# Residue by Residue on the Surface of the Very Short Patch Repair Endonuclease

The target was the very short patch repair endonuclease from Gammaproteobacteria, possibly one domain of the full sequence. Enzymes of this family nick DNA beside T:G mismatches so that the mismatch can be repaired.

Target sequence: MTDVHNTATRSRNMAAIKGKDSKPEMIVRRSLHKAGFRYRLHAAELPGKPDLVFPKYKAVIFIQGCFWHQHQCSMFHWPKSRTEWWVKKISANRSYDEAVQDKLRELGWRVLLVWECALKGKARYSSEQWLDLVTLWLREGNSFNELPPS

The binder was a minibinder of 88 residues, folded as six helices joined by short loops.

Starting design: DIYDALEERLESMSQDELEELLDNPRALRRFFRRFIEENDVDEDQRQILAMELIMLLMALTGADDEEFDSMNWDFDDNDAVIEFLAEQ

Predicted structure:
Amino acid sequence: MTDVHNTATRSRNMAAIKGKDSKPEMIVRRSLHKAGFRYRLHAAELPGKPDLVFPKYKAVIFIQGCFWHQHQCSMFHWPKSRTEWWVKKISANRSYDEAVQDKLRELGWRVLLVWECALKGKARYSSEQWLDLVTLWLREGNSFNELPPS
Amino acid sequence: DIYDALEERLESMSQDELEELLDNPRALRRFFRRFIEENDVDEDQRQILAMELIMLLMALTGADDEEFDSMNWDFDDNDAVIEFLAEQ
């Protein structure tokens, strides 16, 4: 018989370790603010609640975890434990992401995805590289783009 | 295979040792950091391996599917738990 008391306590203990913010998201916010860009968090009930909203540029930026959103890069592998559960979970995230991006563009918003691997890990851009790419996209970019490019 | 190595390492531990890892975040991080160093785990694999560690510990200490589903796996980009474990 499973020890329900210990299991419930362990689940609560793991949840209590949560951090306050995503490191990639904070890096992007701080750098863009320092570069003179103004943004809003959670501006109006936009589809998908983009991480950064730039009304001046009619643009939104999503900071995407490579695992959670199944980015095709070295930071994504299917876990061996409970793989079927993860396939369902991650596939649902992918479907939701696509629908949100489509809806935002229908509403006239430009969308940029900044993947975690662009900011950390072995294949990351330098700080100057990703900042230059993001700021150029904000000023002159098309309806949809991602970093690194697909 | 690094996943097999992790599983073998955990299966060699007593129930008391496994429960100590689950009850003590610092012990869990020290265990994971040591495992990473001993096995020269690729930087890009560490996040998923940290998730695998938690899932294996839950299974080895008797957690069932309901307990697993009750955990908040809805992590915002690079969940703080995974980042906590992957820190050096």

The site on the target had two characters. One part was greasy and aromatic, built from Phe67, Trp68, Trp85 and Trp86, with Met14 and Ile17 on a neighboring stretch. The other was basic, with Lys80, Arg82, Lys120 and Lys122 offering positive charge. The starting binder met the first with side chains such as Ile48, Met51 and Met55 on helix 4, and the second with acids such as Asp42, Glu52 and Asp65.

All structures and all effects on binding described here were computed by a structure prediction model; none was measured in a laboratory. Each round made one or two replacements in the current lead, meaning the best design so far. A variant predicted to bind better became the new lead; otherwise the lead stood.

## 1. Position 79

D79S exchanged an acid on helix 6 of the binder for a small, neutral, polar residue. Asp79 had made no steady contact with the target.

With D79S in place, the starting design was predicted to be outperformed as a binder of the target, and the variant became the current lead. Ser79 made no steady contact either. The one recorded change was elsewhere, where the binder's Asp42 now also packed against the target's Lys122. That is thin evidence, and the contacts did not really explain the gain.

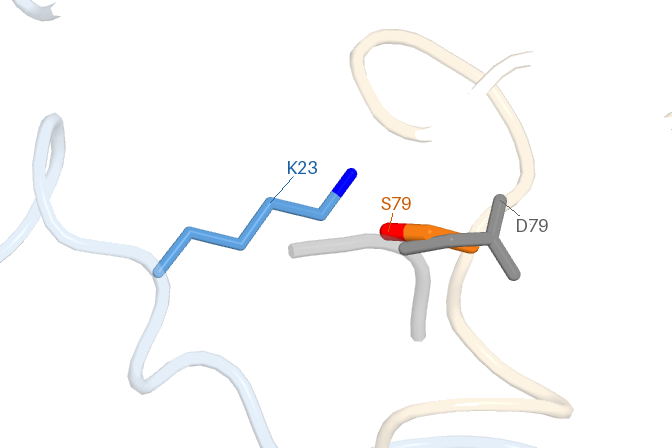
Close-up of D79S, with the old side chain in gray, the new one in orange and the target's Lys23 in blue. Here and below, any dashes link polar atoms that lie close in one sampled model; only those that persist from model to model count as bonds in the text.

## 2. Positions 52 and 86

Two replacements were made together. E52N changed a helix 4 residue that packed on the target's Pro79 and Lys80, hydrogen-bonded to the backbone of Lys80 and Ser81, and also bonded to the Ser81 side chain. A86R placed a long basic residue near the end of helix 6, where Ala86 had touched nothing steadily.

In comparison to the current lead, the binder carrying both replacements showed a large predicted loss of affinity for the target, so the lead stood. The model could no longer place the binder with confidence, leaving no new contacts to interpret. Losing a negative charge beside Lys80 may have contributed, but this pair could not separate the two effects.

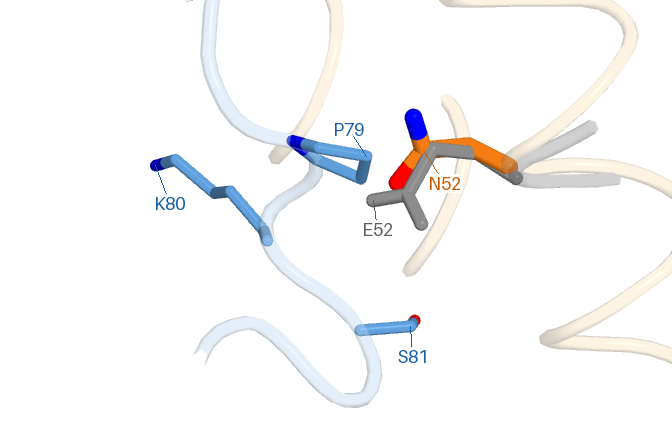
Close-up of E52N, with the variant laid onto the earlier design's pose and the target's Pro79, Lys80 and Ser81 drawn.

## 3. Position 23

D23L put a greasy side chain on helix 2 in place of an acid. Asp23 had sat at the edge of the interface, only grazing the target's Arg10 and Asn13.

The predicted binding outcome for D23L, with the current lead as the point of comparison, was a heavy loss, and the replacement was dropped. No reliable placement of the variant emerged. Leucine cannot offer the negative charge that probably suited Arg10, though so faint a contact hardly accounts for so large an effect.

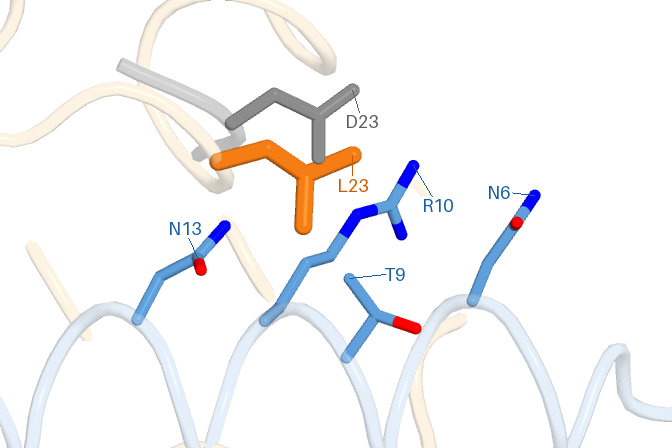
Close-up of D23L, with the variant laid onto the earlier design's pose and the target's Asn6, Thr9, Arg10 and Asn13 drawn.

## 4. Position 52 alone

E52N was now made by itself in the same lead. Glu52 still packed on the target's Pro79 and Lys80 and hydrogen-bonded to Ser81 and to the backbone of Lys80 and Ser81.

After E52N, the binder was predicted to bind far more loosely, and the lead was kept. Again the modelled pose was too uncertain to read. Asparagine is shorter than glutamate and carries no charge, so it was probably a poorer partner for the surface around Lys80. This round showed that the replacement was harmful in this lead without any help from position 86.

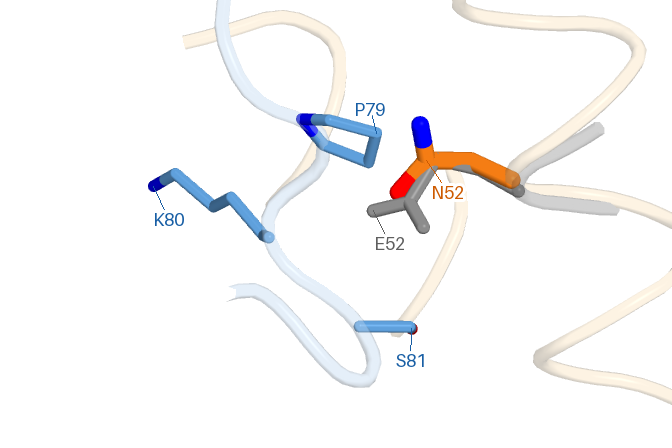
Close-up of E52N as a single replacement, with the variant laid onto the earlier design's pose and the target's Pro79, Lys80 and Ser81 drawn.

## 5. Positions 55 and 67

M55Y exchanged a flexible, greasy helix 4 residue that packed on the target's Ser81 and Trp86 for a bulkier aromatic one. E67D shortened an acid on helix 5 that packed on the target's Thr7 and hydrogen-bonded to it.

Set against this double variant, the current lead was predicted to remain by far the better binder of the target. The variant had no trustworthy pose. Tyrosine's rigid ring may have been too large for the space methionine had filled, but the shortened acid could equally have mattered, and nothing here divided the blame.

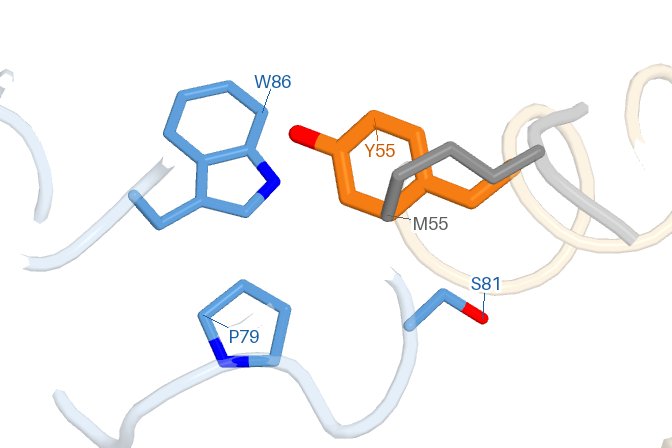
Close-up of M55Y, with the variant laid onto the earlier design's pose and the target's Pro79, Ser81 and Trp86 drawn.

## 6. Positions 48 and 59

I48V trimmed a greasy helix 4 side chain that packed on the target's Phe67, Phe76, His77 and Pro79. A59D introduced an acid farther along the same helix, where Ala59 had made no steady contact.

In comparison to the current lead, the binder carrying I48V and A59D showed a predicted gain in affinity for the target, and it became the new lead. Val48 kept its packing on Phe67, His77 and Pro79, while Asp59 formed a salt bridge with the target's Arg82. Elsewhere, the binder's Tyr3 gained a hydrogen bond to the backbone of Trp78, Glu7 a salt bridge with Lys80, and Gln45 packing on His77; Trp73 lost its packing on Trp85. The new acid opposite Arg82 was a plausible source of the gain, but the two replacements were never tested apart.

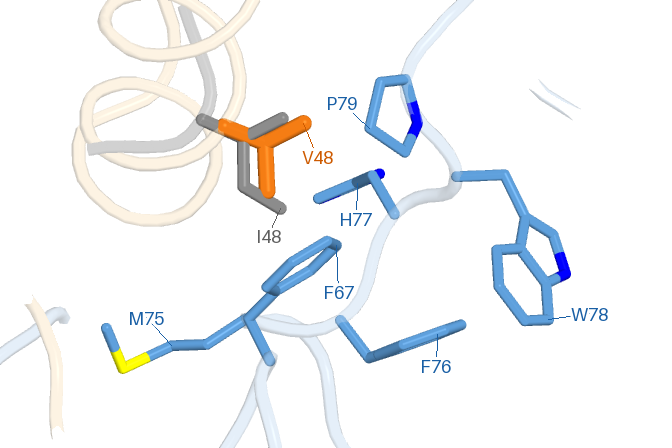
Close-up of I48V, with the target's Phe67, Met75, Phe76, His77, Trp78 and Pro79 drawn.

## 7. Positions 76 and 77

D76P and D77N altered neighboring residues at the start of helix 6. Asp76 had come only marginally near the target's His69, and Asp77 had made no steady contact.

The predicted binding outcome for the pair, with the current lead as the point of comparison, was a wash, so the lead was retained. Neither new residue made steady contact. The result fit positions that contributed little directly to the interface.

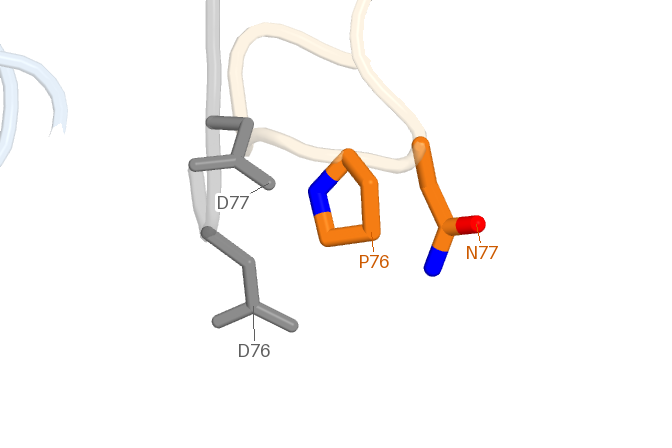
Close-up of D76P and D77N, with the old binder laid onto the new pose and no target residue close enough to be drawn.

## 8. Positions 44 and 77

D44L replaced a helix 4 acid that hydrogen-bonded to the target's Ser74 and to the backbone of Lys122, and packed on Ser74, Met75 and Lys122. D77G removed the side chain at a helix 6 position without steady contacts.

After D44L and D77G, the binder was predicted to bind far more loosely, and the lead did not change. The pose shifted. Leu44 packed on the target's Met75, Glu116, Cys117, Lys120 and Gly121, while Gly77 came only faintly near Trp68. The binder's Asp42 lost its salt bridge with Lys122, as did Glu7 with Lys80, and Tyr3 lost its bond to the Trp78 backbone; Asp1 gained a salt bridge with Lys80. Leucine's side chain cannot hydrogen-bond, which probably made it a poor substitute at this polar spot, though glycine's share remained unknown.

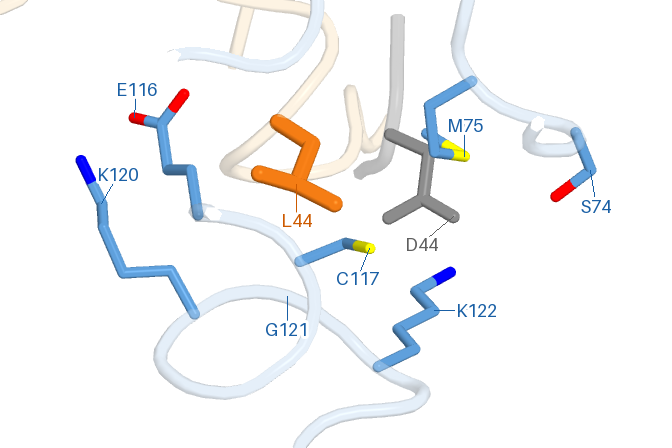
Close-up of D44L, with the target's Ser74, Met75, Glu116, Cys117, Lys120, Gly121 and Lys122 drawn.

## 9. Positions 72 and 78

N72V set a greasy residue in the loop before helix 6, where Asn72 had touched nothing steadily. N78S shortened a polar helix 6 residue that lay only loosely near the target's Lys23.

Compared with this variant, the current lead was predicted to be the better binder of the target, and it was kept. Val72 did pack on the target's Trp85 and Trp86, but the binder's Trp73 lost its packing on Trp86, and Tyr3 lost its hydrogen bond to the Trp78 backbone. Ser78 made no steady contact. The small valine had perhaps gained its place at the expense of the larger tryptophan beside it.

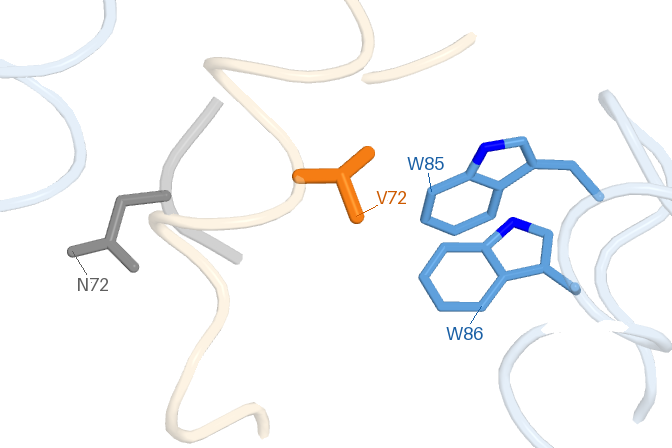
Close-up of N72V, with the old binder laid onto the new pose and the target's Trp85 and Trp86 drawn.

## 10. Positions 43 and 66

E43A cut back a helix 4 acid that packed on the target's Gly121 and Lys122 and formed a salt bridge with Arg124. E66F placed a large aromatic residue on helix 5, where Glu66 had made no steady contact.

In comparison to the current lead, the binder carrying E43A and E66F showed a large predicted loss of affinity for the target, and neither replacement was kept. The model offered no dependable pose. Alanine cannot form the salt bridge with Arg124, a likely part of the cost, but the phenylalanine was not ruled out as a cause.

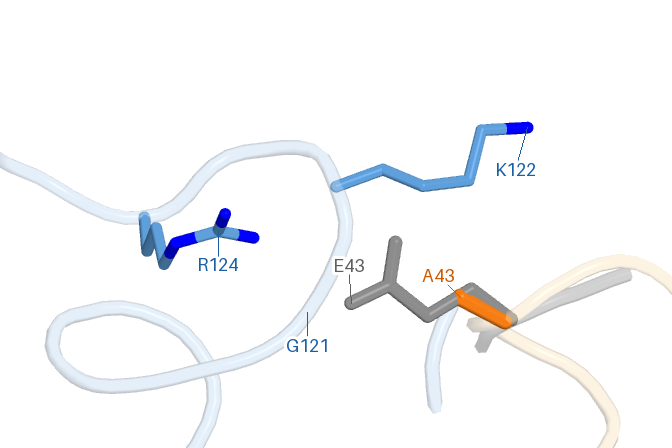
Close-up of E43A, with the variant laid onto the earlier design's pose and the target's Gly121, Lys122 and Arg124 drawn.

## 11. Position 52 in a newer lead

E52N was made once more, now beside Val48 and Asp59. Glu52 packed on the target's Lys80 and Ser81, hydrogen-bonded to the backbone of both, and bonded to the Ser81 side chain.

The predicted binding outcome for E52N, with the current lead as the point of comparison, was a loss, and the glutamate stayed. This time the pose was readable. Asn52 kept the hydrogen bonds to the backbone of Lys80 and Ser81 and packed on Pro79, but it lost the bond to the Ser81 side chain. The binder's Glu7 lost its salt bridge with Lys80 and Tyr3 its bond to the Trp78 backbone, while Asp1 gained a salt bridge with Lys80. The shorter, neutral side chain apparently served this basic spot less well.

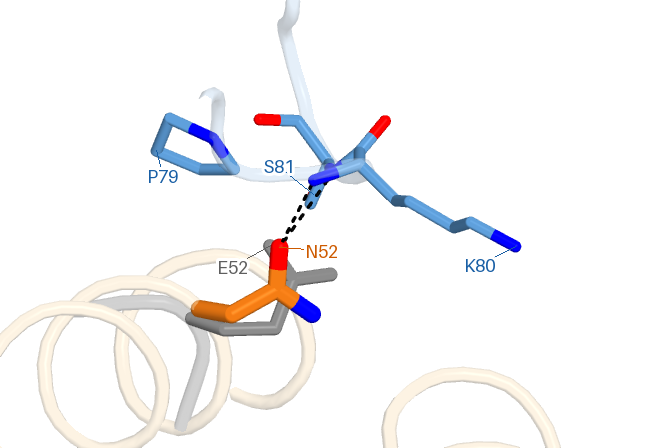
Close-up of E52N in the lead carrying Val48 and Asp59, with the target's Pro79, Lys80 and Ser81 drawn.

## 12. Position 55 alone

M55D exchanged the helix 4 methionine, which packed on the target's Pro79, Ser81, Arg82 and Trp86, for a short acid.

After M55D, the binder was predicted to bind far more loosely, and the lead held. No confident placement was found. Although Arg82 was nearby, an aspartate could not replace methionine's greasy packing on Trp86 and Pro79, which was probably what this position needed.

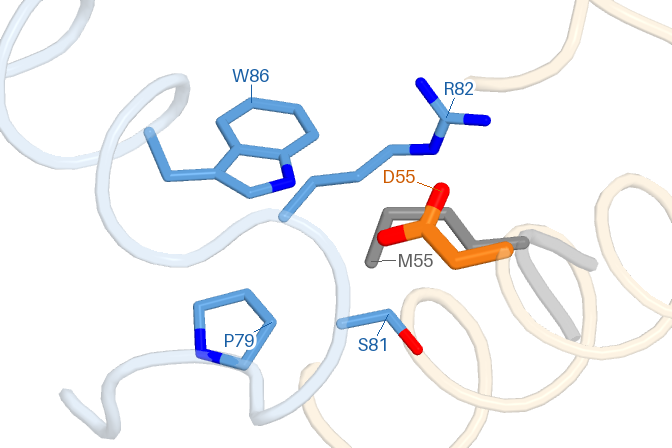
Close-up of M55D, with the variant laid onto the earlier design's pose and the target's Pro79, Ser81, Arg82 and Trp86 drawn.

## 13. Positions 69 and 77

D69E lengthened a helix 5 acid that hydrogen-bonded to the target's Trp85. D77N neutralized a helix 6 acid that had no steady contact.

With D69E and D77N in place, the current lead was predicted to be outperformed as a binder of the target, and the double variant replaced it. Glu69 packed on Trp85 instead of hydrogen-bonding to it, Asn77 still touched nothing steadily, and the binder's Val48 lost its packing on Phe67. The contacts did not clearly explain the gain, and the credit could not be divided.

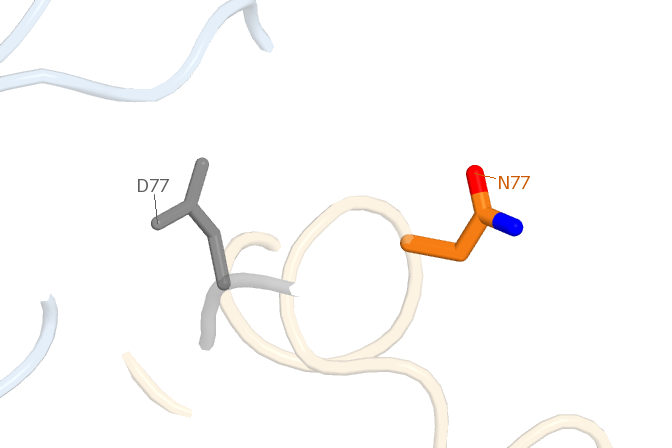
Close-up of D77N, with the old binder laid onto the new pose and no target residue close enough to be drawn.

## 14. Position 51

M51I exchanged one greasy helix 4 residue for another, more compact and branched. Met51 had packed on the target's Phe67 and Trp86.

In comparison to the current lead, the binder carrying M51I showed a predicted gain in affinity for the target, and it took over as lead. Ile51 packed on the same two aromatics. The binder's Val48 regained Phe67, the backbone of Trp73 hydrogen-bonded to Lys89, and Asn78 packed on Trp68, while Phe68 lost Trp86 and Glu69 lost Trp85. Isoleucine's stiffer shape perhaps suited the aromatic surface better.

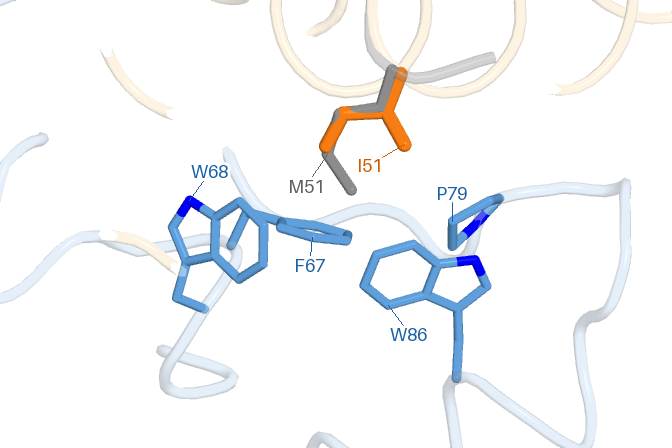
Close-up of M51I, with the target's Phe67, Trp68, Pro79 and Trp86 drawn.

## 15. Position 52 beside Ile51

E52N was made in the lead that now carried Ile51. Glu52 had the same contacts as before: packing on the target's Lys80 and Ser81, and hydrogen bonds to Ser81 and to the backbone of both residues.

The predicted binding outcome for E52N, with the current lead as the point of comparison, was a loss, so the lead remained. Asn52 kept only Lys80, through packing and a backbone hydrogen bond. The binder's Asp4 and Glu7 lost their salt bridges with Lys80, and Tyr3 its bond to the Trp78 backbone. Ile51 gained Pro79, Phe68 regained Trp86 and Glu69 regained Trp85, evidently without making up the difference. Glutamate's greater reach and charge again seemed the better match.

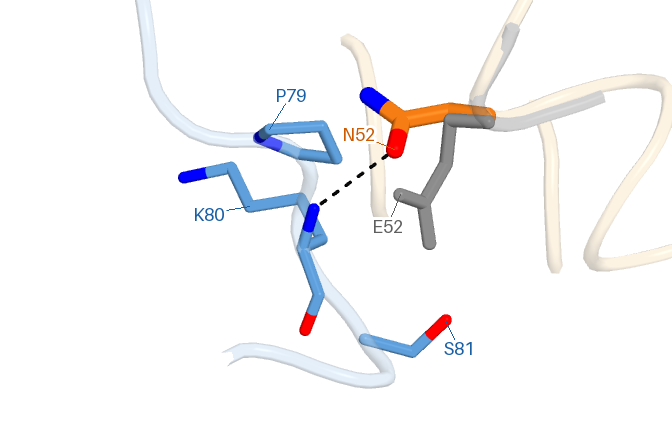
Close-up of E52N in the lead carrying Ile51, with the target's Pro79, Lys80 and Ser81 drawn.

## 16. Positions 72 and 76

N72V returned in new company, with D76P beside it. Neither Asn72 nor Asp76 had made steady contact with the target.

After N72V and D76P, the binder was predicted to bind more loosely, and the lead was left unchanged. Val72 packed on the target's Trp85 and Trp86, and Pro76 touched nothing steadily. The binder's Trp73 lost its packing on Trp86, Glu7 lost its salt bridge with Lys80, and Met55 exchanged Pro79 for Arg82. As before, valine's packing probably failed to repay what Trp73 gave up.

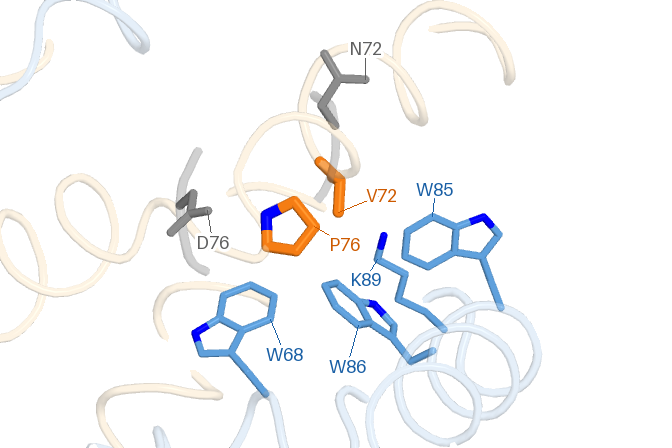
Close-up of N72V and D76P, with the old binder laid onto the new pose and the target's Trp68, Trp85, Trp86 and Lys89 drawn.

## The best design

The best design was the lead from round 14, carrying D79S, I48V, A59D, D69E, D77N and M51I. It was predicted to bind far better than the starting design, in a confidently modelled pose.

Final design: DIYDALEERLESMSQDELEELLDNPRALRRFFRRFIEENDVDEDQRQVLAIELIMLLMDLTGADDEEFESMNWDFDNNSAVIEFLAEQ

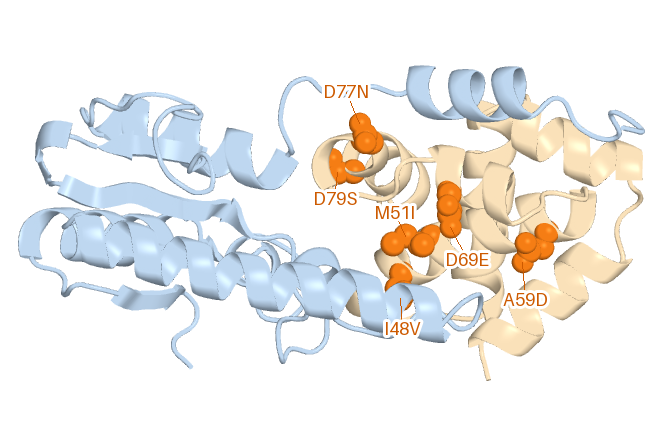
The whole final complex, with the target in pale blue, the binder in pale orange and the side chains that differ from the start shown as orange spheres.

## What this target wants from a binder

The predictions favored a greasy helix 4 face against Phe67, Pro79 and Trp86. Position 55 wanted methionine: aspartate alone was heavily disfavored, as was tyrosine, though the latter came with E67D. Position 51 favored isoleucine over methionine, a clean comparison. Valine served at 48, but its benefit was never separated from that of Asp59.

Around this face, the basic residues called for acids. Glutamate at 52 had the firmest support, since asparagine was predicted to be worse in every lead where it was tried. Asp59 faced Arg82, Asp44 met Ser74 and Lys122, and Glu43 met Lys122 and Arg124; the evidence for these three came from paired replacements. Asp23 was favored over leucine, for reasons the contacts only hinted at. Acids were not useful everywhere, however: serine was preferred at 79, and in the final model Glu83 lay close to the target's Glu116, a like charge that might merit attention.

Trp73 appeared to need room against Trp85 and Trp86. Valine at 72 was disfavored in both pairings, even though it made contacts of its own, a reminder that an added contact is not always a net gain. Positions 76 and 77 seemed tolerant, with proline and asparagine together predicted to change nothing. The predictions therefore favored keeping helix 4 greasy toward the aromatics and acidic toward the lysines and arginines, and avoiding replacements that shorten, neutralize or crowd those side chains.